A MarR-family DNA-binding regulator from Paenibacillus poses a problem of mixed chemistry. The site in question runs across helices and a short loop, with oily and aromatic side chains lying among charged ones. A binder has to cover the greasy parts without leaving polar groups buried and unpaired.

The target's sequence is: MDHIHDYANRIGMAMWKTHRRMSAEMAEYKEHGLTGPQFFMLNMISFEGPTKVARLAERMEVKPSATTVMLDRLEQSGFIVREMDKNDRRAVIVSLTPKGKDVLKQVKKESNEILSRFLSVLSDDELETFTHLYEKLIPEEAKE

The starting binder, a nanobody, is: EVQLVESGGGLVQAGGSLRLSCVASGITFGSIFMAWYRQPPGNERDWVATIFFLFTPYADSVKGRFTVSRDNAKNTLYLQMNSLEPEDTATYYCWDFKFFIWGQGTLVTVSS

Predicted complex (target, then binder):
């Protein structure tokens, strides 16, 4: 098992160095008016579909008060709507607007362009192998 | 709202020490992926140190002198800076990789 530990250290360091470079490139691109937390929130809402605000706060690991402030700003920008849950009047359901879906699509496209540039150092065969191996690491419960 | 607030900067003589703090608010769990950066006057922001799960890499210029650590109960990231030199003069920022946010910065001035 010592050799797996050595590879884990090497891979971990490579992941950190790569992530640092990609984050620096993302900071150089034009902002779409979203902060990092706002993008993370929109992405989570997109993944869940219409969802309760309380569940969103739990999934993001953010305090309810901070979640409300972030949602207020996203709603003011026209990216989300909040509605009372018809089946539970104490619950509020949050969902993306068309404008919210569009801005998220734009940010994802920019992120993919950066990632593609970093992957371009791999040959076609290396890219295929890398993708296959990395997907193999996904836990079964996370494969949706 | 999720925010980072740095503190602990100030004026110190060469050879001295400072400990910087970065308090994260609005979260329920401390981030496992945070970093310190610094921006010397008139220059670009440079990476200093990272805490990422079990890994704590440092820039070569600070290795052996600076130590990054975290108190999860307080949601606080620390940077212990020892053997400070004038070239360490900069505004120090913390960065959170989960939320992609910076703090406001804290100024460190090292005089000869």
């Amino acid at each position: 098992m010592d050799h797996i530990h050595d590879y884990a250290n090497r891979i971990g360091m490579a992941m950190w160095k790569t992530h640092r470079r990609m984050s620096a490139e993302m900071a150089e691109y034009k902002e779409h008016g979203l902060t990092g937390p706002q993008f993370f929130m929109l992405n989570m809402i997109s993944f869940e579909g219409p969802t309760k605000v309380a569940r969103l706060a739990e999934r993001m690991e953010v305090k309810p008060s901070a979640t409300t402030v972030m949602l207020d700003r996203l709603e003011q920008s026209g990216f989300i709507v909040r509605e009372m849950d018809k089946n539970d009047r104490r619950a509020v359901i949050v969902s993306l607007t068309p404008k919210g879906k569009d801005v998220l699509k734009q940010v994802k496209k920019e992120s993919n362009e950066i990632l593609s540039r970093f992957l371009s150092v791999l040959s076609d065969d290396e890219l295929e192998t890398f993708t296959h191996l990395y997907e193999k690491l996904i836990p079964e419960e996370a494969k949706e | 709202e999720v925010q980072l607030v740095e503190s602990g900067g100030g004026l110190v003589q060469a050879g001295g020490s400072l400990r910087l703090s970065c308090v994260a608010s609005g979260i329920t769990f401390g981030s496992i992926f945070m970093a310190w950066y610094r921006q010397p006057p008139g220059n670009e922001r440079d990476w200093v140190a990272t805490i990422f799960f079990l890994f704590t890499p440092y820039a070569d210029s600070v290795k052996g002198r600076f130590t990054v650590s975290r108190d999860n109960a307080k949601n606080t990231l620390y940077l212990q800076m020892n053997s400070l030199e004038p070239e360490d003069t900069a505004t120090y920022y913390c960065w959170d990789f989960k939320f992609f946010i910076w703090g406001q910065g804290t100024l460190v001035t090292v005089s000869s």

Numbering runs sequentially along each chain, without an antibody scheme, and CDR1 to CDR3 are the nanobody's binding loops. All structures and outcomes here are computed, and none has been measured.

The starting design has no reliably predicted position on the target. Each variant is made from the best design so far, and its mutations carry forward only if it is predicted to do better.

## Methionine at 99

This variant changes phenylalanine 99 to methionine in CDR3, trading a ring for a flexible chain. Does it hold the target more tightly?

Seemingly not; its predicted grip loosens. Neither version settles into a dependable position, so no contact explains the drop.

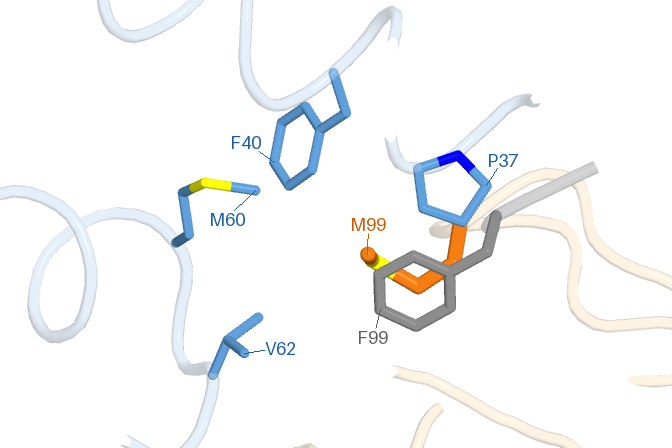
Phenylalanine 99 to methionine, with the old side chain in gray, the new one in orange and the target's Pro37, Phe40, Met60 and Val62 in blue. Throughout, dashed lines are the polar contacts of just the one model drawn; only those that persist from model to model count as bonds in the text.

## Larger side chains in two loops

Glycine 26 to leucine and threonine 28 to tyrosine in CDR1 come with proline 57 to phenylalanine in CDR2. Which binds more strongly, this variant or the starting design?

The starting design, by prediction. The added bulk yields no clear binding arrangement, and the three effects can't be separated.

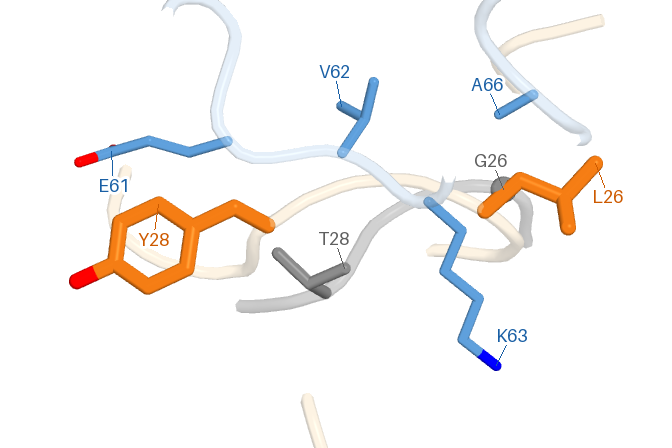
Threonine 28 to tyrosine and glycine 26 to leucine, with the target's Glu61, Val62, Lys63 and Ala66.

## Smaller side chains in two loops

How would binding shift with isoleucine 27 to valine in CDR1, plus phenylalanine 97 to leucine and lysine 98 to asparagine in CDR3?

It would likely weaken. The variant gives up a ring and a positive charge, but its placement is too uncertain to say whether either matters.

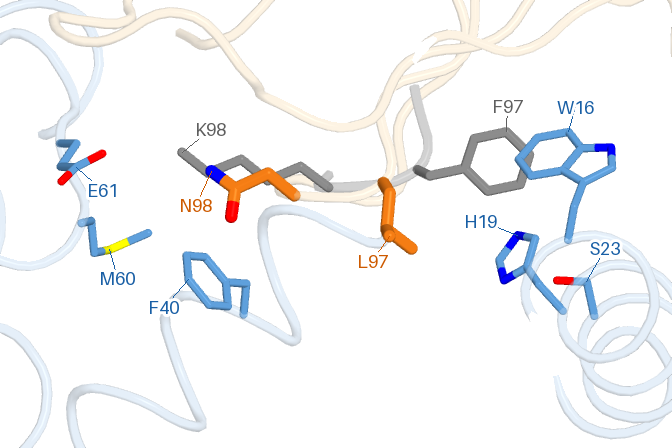
Phenylalanine 97 to leucine and lysine 98 to asparagine, with target residues including Trp16, His19, Phe40 and Glu61.

## A hydroxyl at 100

Can we change phenylalanine 100 to tyrosine in CDR3 without losing binding?

Yes, binding should hold steady. Tyr100 only grazes the target's Ser23 and Gly36, so the hydroxyl seems to add little. The starting design stays.

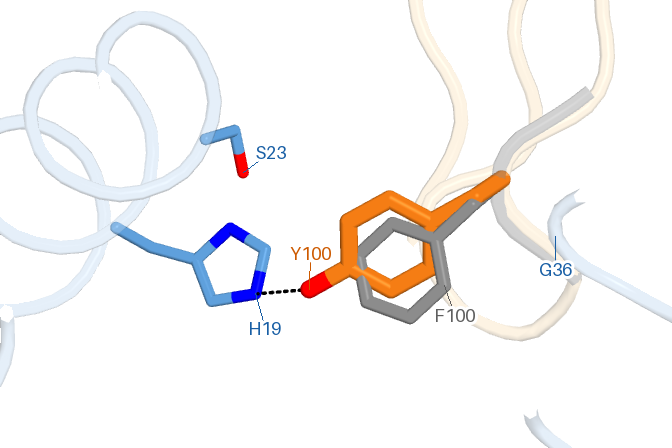
Phenylalanine 100 to tyrosine, with the target's His19, Ser23 and Gly36.

## Histidine at 99

Phenylalanine 99 to histidine makes this CDR3 ring smaller and more polar. Does the hold tighten?

No, it is predicted to loosen, again with no trustworthy contacts to inspect. Both replacements have done worse, hinting that the position prefers a large nonpolar ring.

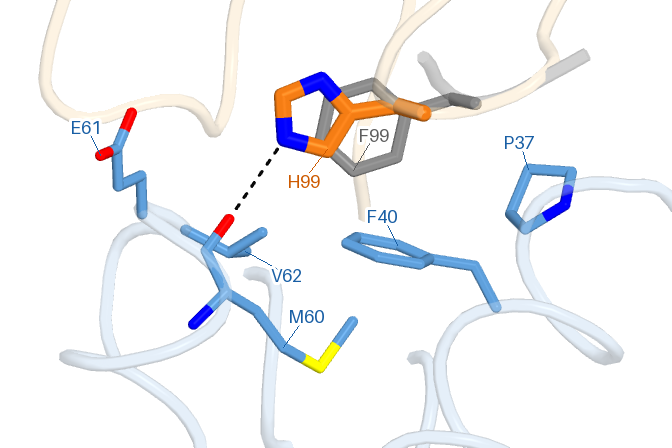
Phenylalanine 99 to histidine, with the target's Pro37, Phe40, Met60, Glu61 and Val62.

## Valine at 52

Phenylalanine 52 to valine shrinks a CDR2 side chain. Which version binds more strongly?

Neither; they look equivalent in the prediction. With both poorly placed, this says little about what the ring could do in a settled interface.

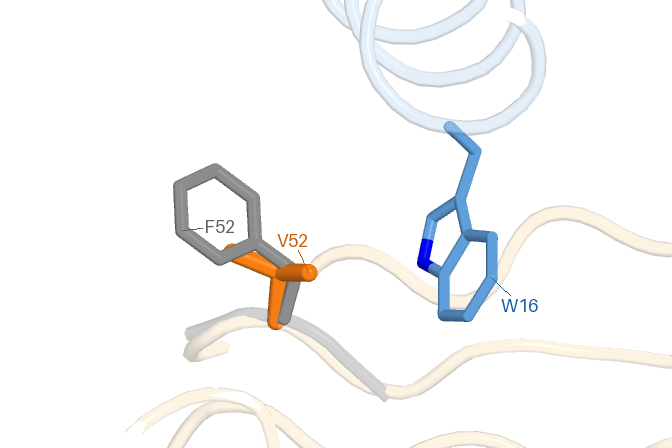
Phenylalanine 52 to valine, with the old binder overlaid on the new pose and the target's Trp16 shown.

## Moving a ring within CDR3

What happens to binding with lysine 98 to phenylalanine and phenylalanine 100 to glutamine, alongside isoleucine 27 to leucine in CDR1?

It would probably weaken, and the binder's position stays unresolved. Like the earlier variant that loses Lys98, this one changes too much to convict a single mutation.

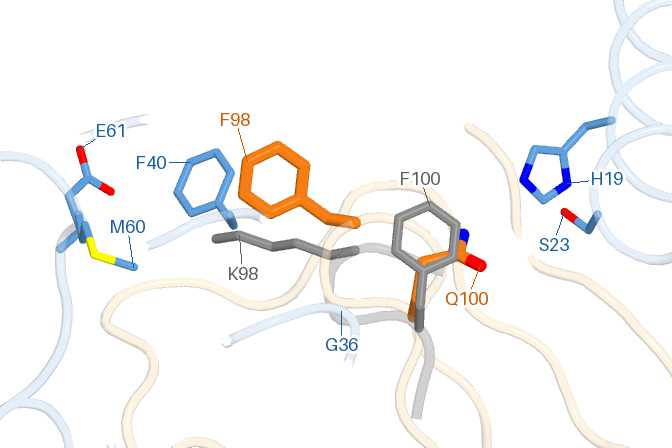
Lysine 98 to phenylalanine and phenylalanine 100 to glutamine, with target residues including Ser23, Phe40, Met60 and Glu61.

## Redistributing the phenylalanines

Proline 57 to phenylalanine adds a ring to CDR2, while phenylalanine 97 to glycine and phenylalanine 100 to methionine take two from CDR3. Can we make these changes without sacrificing binding?

Yes, binding should improve, and the model now places the binder with some confidence. Phe57 rests against the target's Asn9, Gly12 and Met13, where glycine's lack of a side chain plausibly leaves room for a ring. Gly97 makes no lasting contact, and Met100 only brushes the target's Ser23 and Gly36.

Phe57 also appears in an earlier, weaker variant, so the credit belongs to the combination. All three mutations carry forward.

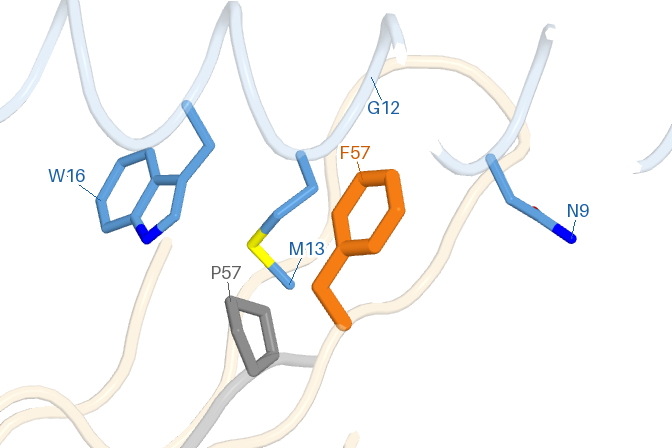
Proline 57 to phenylalanine, with the target's Asn9, Gly12, Met13 and Trp16.

## Positions 33, 35 and 98

This variant combines phenylalanine 33 to serine, alanine 35 to leucine and lysine 98 to tyrosine. In CDR1, Phe33 lies against the target's Trp16 and His19, and Ala35 against Trp16. Lys98 touches the target's Phe40, hydrogen-bonds to its Met60 backbone and forms a salt bridge with its Glu61. Does the variant grip more tightly?

Seemingly not; predicted binding falls sharply and the defined placement is lost. A missing ring, crowding at the tryptophan and a broken charge pair could each contribute.

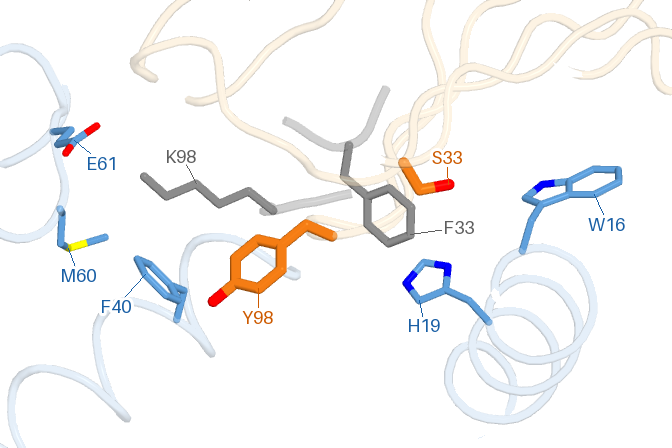
Lysine 98 to tyrosine and phenylalanine 33 to serine, with the target's Trp16, His19, Phe40, Met60 and Glu61.

## Replacing three rings

Here the mutations are phenylalanine 55 to serine, phenylalanine 57 to valine and phenylalanine 99 to leucine. On the target, Phe55 touches Ala8, Phe57 covers Asn9, Gly12 and Met13, and Phe99 meets Pro37, Phe40 and Val62. Is the variant or the best design so far stronger?

The best design so far, by a wide predicted margin. The variant has no dependable position, perhaps because it gives up nonpolar packing on two separate patches at once.

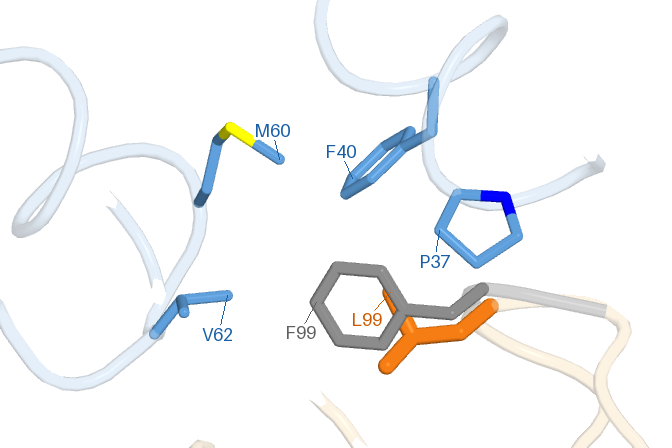
Phenylalanine 99 to leucine, with the target's Pro37, Phe40, Met60 and Val62.

## Tyrosine at 32

Ile32 in CDR1 has no consistent contact with the target. How would binding respond to changing isoleucine 32 to tyrosine?

It would probably strengthen. Tyr32 both packs against the target's His19 and hydrogen-bonds to it, a natural pairing of two polar rings. The binder's Phe33 also gains the target's Met15. These gains apparently outweigh the contacts that the binder's Val2 and Thr28 lose with the target's loop, Glu61 to Lys63. Tyr32 is kept.

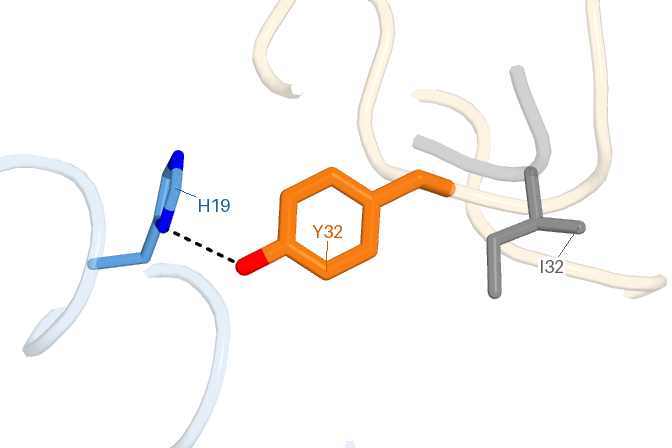
Isoleucine 32 to tyrosine, with the target's His19.

## Methionine at 26

Gly26 in CDR1 makes a backbone-to-backbone hydrogen bond with the target's Lys63. Is it safe to change glycine 26 to methionine?

Yes, binding should stay about level. The bond survives, Met26 reaches the target's Ala66, and the backbone of the binder's Ser25 gains a bond to Lys63. These extra contacts bring no clear predicted benefit, so glycine stays.

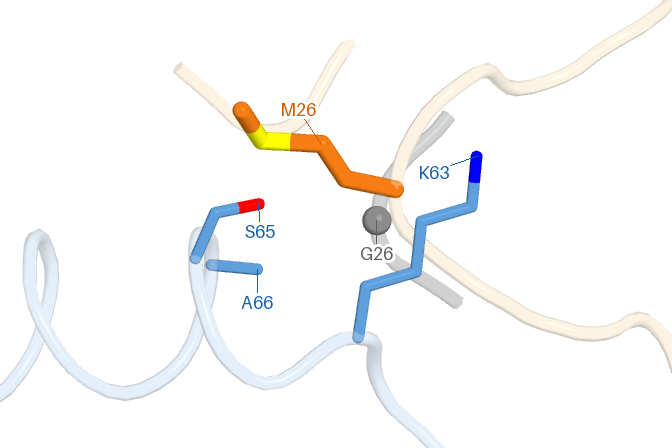
Glycine 26 to methionine, with the target's Lys63, Ser65 and Ala66.

## Phenylalanine at 27

Next door, Ile27 only skims the target's Glu61 and Val62. Does isoleucine 27 to phenylalanine give a firmer hold?

It appears to, in the prediction. Phe27 sits against the target's Val62, and the binder's Val2 now packs on that valine and the target's Pro37. The larger side chain likely fills out a small hydrophobic cluster. Phe27 carries forward.

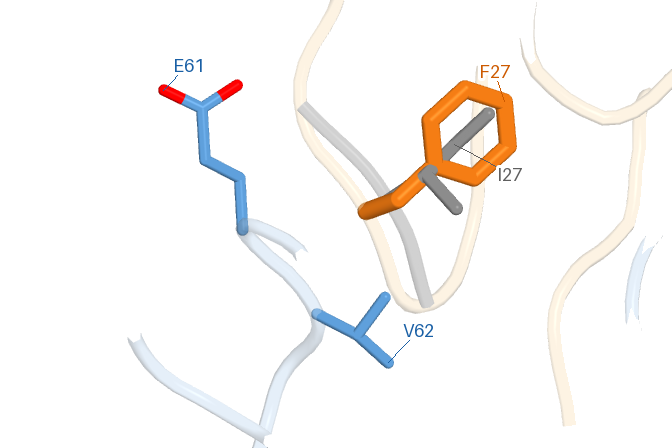
Isoleucine 27 to phenylalanine, with the target's Glu61 and Val62.

## Positions 26, 30 and 99

This variant has glycine 26 to threonine, glycine 30 to serine and phenylalanine 99 to methionine. Gly26 bonds to the target's Lys63, Gly30 has no regular partner, and Phe99 contacts the target's Pro37, Phe40, Met60 and Val62. How does it rank against the best design so far?

They are predicted to be about equal, so nothing is kept. Thr26 retains the backbone bond and adds the target's Ala66, while Ser30 finds no partner. Met99 holds only the target's Phe40, and the binder's Lys98 loses its bond to the Met60 backbone. Gains in CDR1 may offset losses in CDR3, which would fit Met99 doing worse alone.

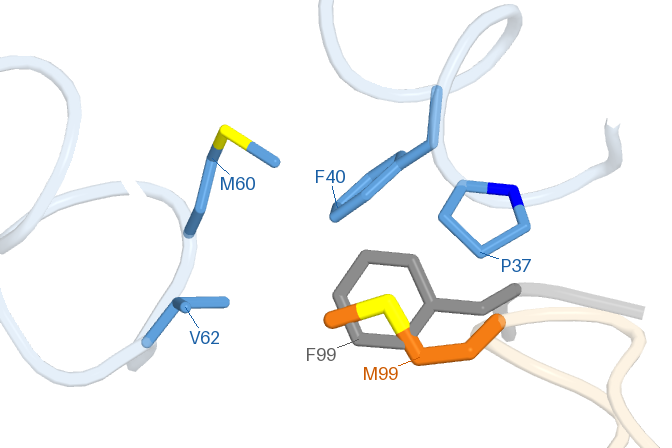
Phenylalanine 99 to methionine, with the target's Pro37, Phe40, Met60 and Val62.

## Positions 26, 53 and 55

Now glycine 26 to threonine comes with phenylalanine 53 to isoleucine and phenylalanine 55 to leucine in CDR2. Gly26 has its bond to the target's Lys63, Phe53 makes no stable contact, and Phe55 lies on the target's Ala8 and Asn9. Which way would binding move?

It would likely strengthen. Thr26 again keeps the bond and touches the target's Ala66, and the binder's Ser25 bonds to Lys63. Ile53 stays clear of the target, and Leu55 only brushes its former partners. Similar CDR1 contacts arise in two variants that merely tie, so contacts alone don't explain the gain. All three mutations are kept.

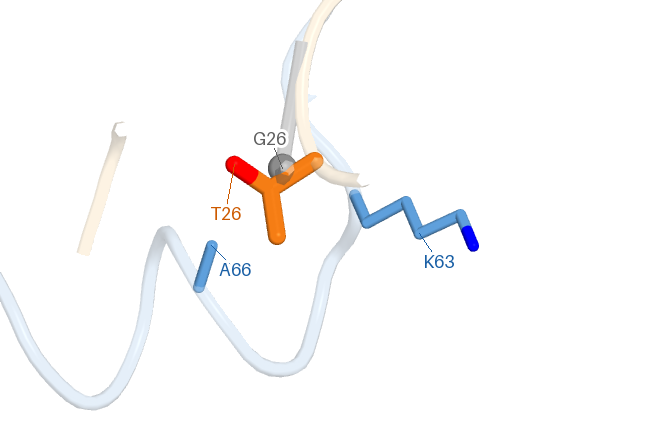
Glycine 26 to threonine, with the target's Lys63 and Ala66.

## Positions 28, 52 and 98

The mutations are threonine 28 to asparagine, phenylalanine 52 to leucine and lysine 98 to tryptophan. Thr28 shares a backbone hydrogen bond with the target's Glu61, Phe52 rests on the target's Met15, and Lys98 engages the target's Phe40, Met60 and Glu61. Can binding be preserved?

No, it is expected to drop steeply. Asn28 and Leu52 keep their predecessors' contacts, but Trp98 retains only Phe40, losing the hydrogen bond and salt bridge. That makes the missing lysine the leading suspect, though it is never changed alone.

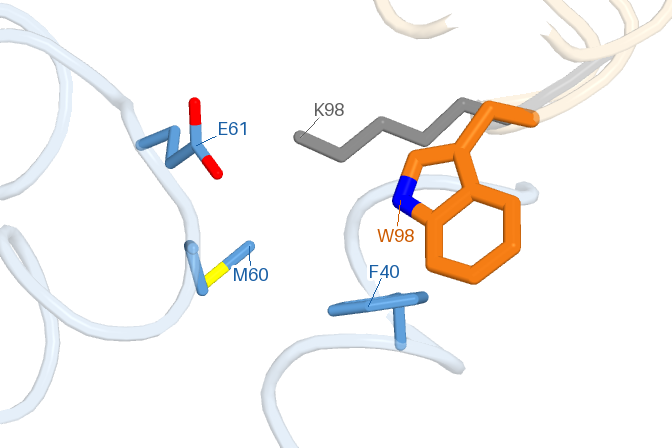
Lysine 98 to tryptophan, with the target's Phe40, Met60 and Glu61.

## Positions 27, 32 and 50

This variant carries phenylalanine 27 to asparagine, tyrosine 32 to methionine and threonine 50 to valine. Phe27 packs on the target's Val62. Tyr32 and CDR2's Thr50 both pack and hydrogen-bond, with the target's His19 and Trp16 respectively. Does the grip tighten?

Seemingly not; it is predicted to loosen greatly. Asn27 and Met32 make only glancing contact, and Val50 touches Trp16 but has no hydroxyl to bond with it. The binder also loses its Val2 packing and Thr26 backbone bond. New contacts, including a salt bridge from its Asp46 to the target's Arg20, apparently can't compensate.

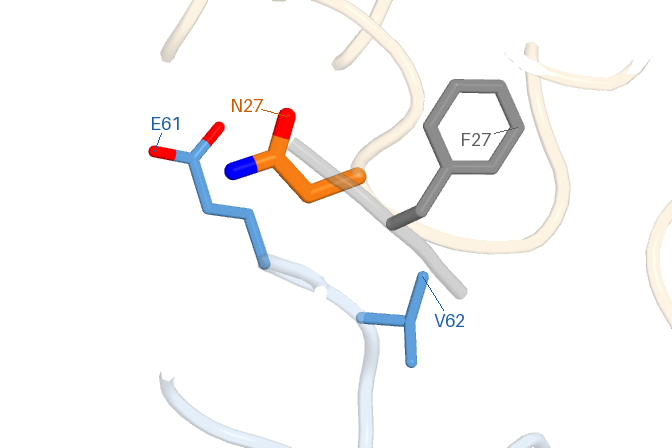
Phenylalanine 27 to asparagine, with the target's Glu61 and Val62.

## Threonine at 33

Phe33 spans the target's Met15, Trp16 and His19. With phenylalanine 33 changed to threonine, which version binds more strongly?

The phenylalanine version, according to the prediction. Thr33 reaches only Trp16. The binder's Tyr32 also loses its hold on His19, and its Val2 leaves the target's Val62. The ring probably both covers the helix and helps position its neighbor.

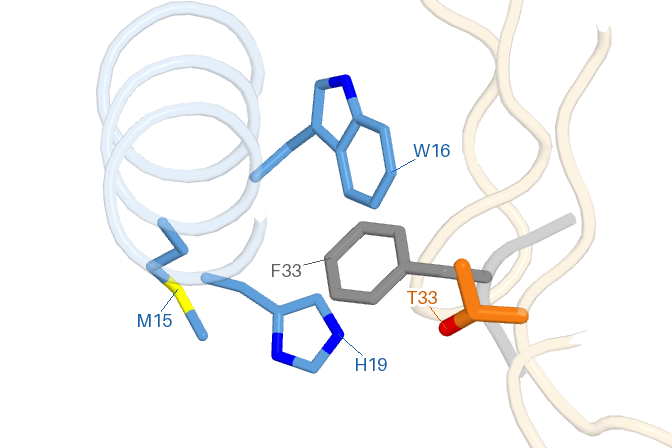
Phenylalanine 33 to threonine, with the target's Met15, Trp16 and His19.

## What this target wants

The best design overall has Thr26, Phe27, Tyr32, Ile53, Leu55, Phe57, Gly97 and Met100 as its changes. It is predicted to bind far better than the start, with moderate confidence in the interface.

Its sequence is: EVQLVESGGGLVQAGGSLRLSCVASTFTFGSYFMAWYRQPPGNERDWVATIFILLTFYADSVKGRFTVSRDNAKNTLYLQMNSLEPEDTATYYCWDGKFMIWGQGTLVTVSS

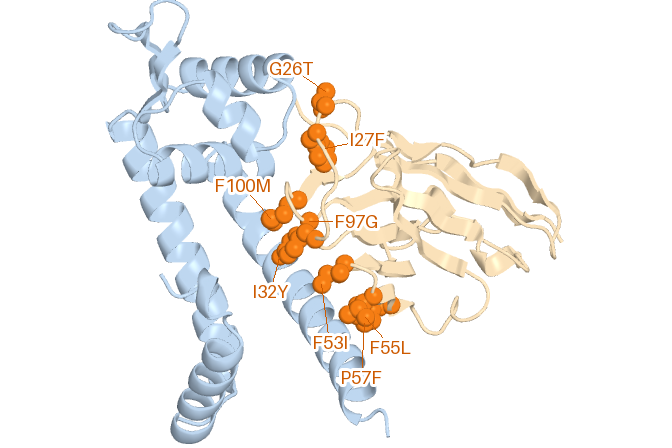
The final complex, with the target in pale blue, the binder in pale orange and side chains that differ from the start as orange spheres.

Along the helix bearing the target's Trp16 and His19, the predictions favor aromatic cover with well-placed hydroxyls. Single mutations support the binder's Tyr32 and Phe33. Its Ala35, Tyr37, Trp47, Thr50 and Trp95 also surround Trp16, with Thr50 supplying a hydrogen bond, while Phe57 lies over the target's Gly12.

At the patch formed by the target's Pro37, Phe40, Met60 and Val62, the predictions favor large nonpolar rings at binder positions 27 and 99. They also favor lysine at 98 to pair with the target's Glu61, though that evidence comes only from combined mutations. Binder residues 25, 26 and 28 hold the target's loop through backbone hydrogen bonds.

Positions 53, 55, 97 and 100 make little contact and appear not to need rings. The changes to avoid, as far as the predictions go, are small or polar replacements for the contacting rings, and bulk in place of the charge at 98.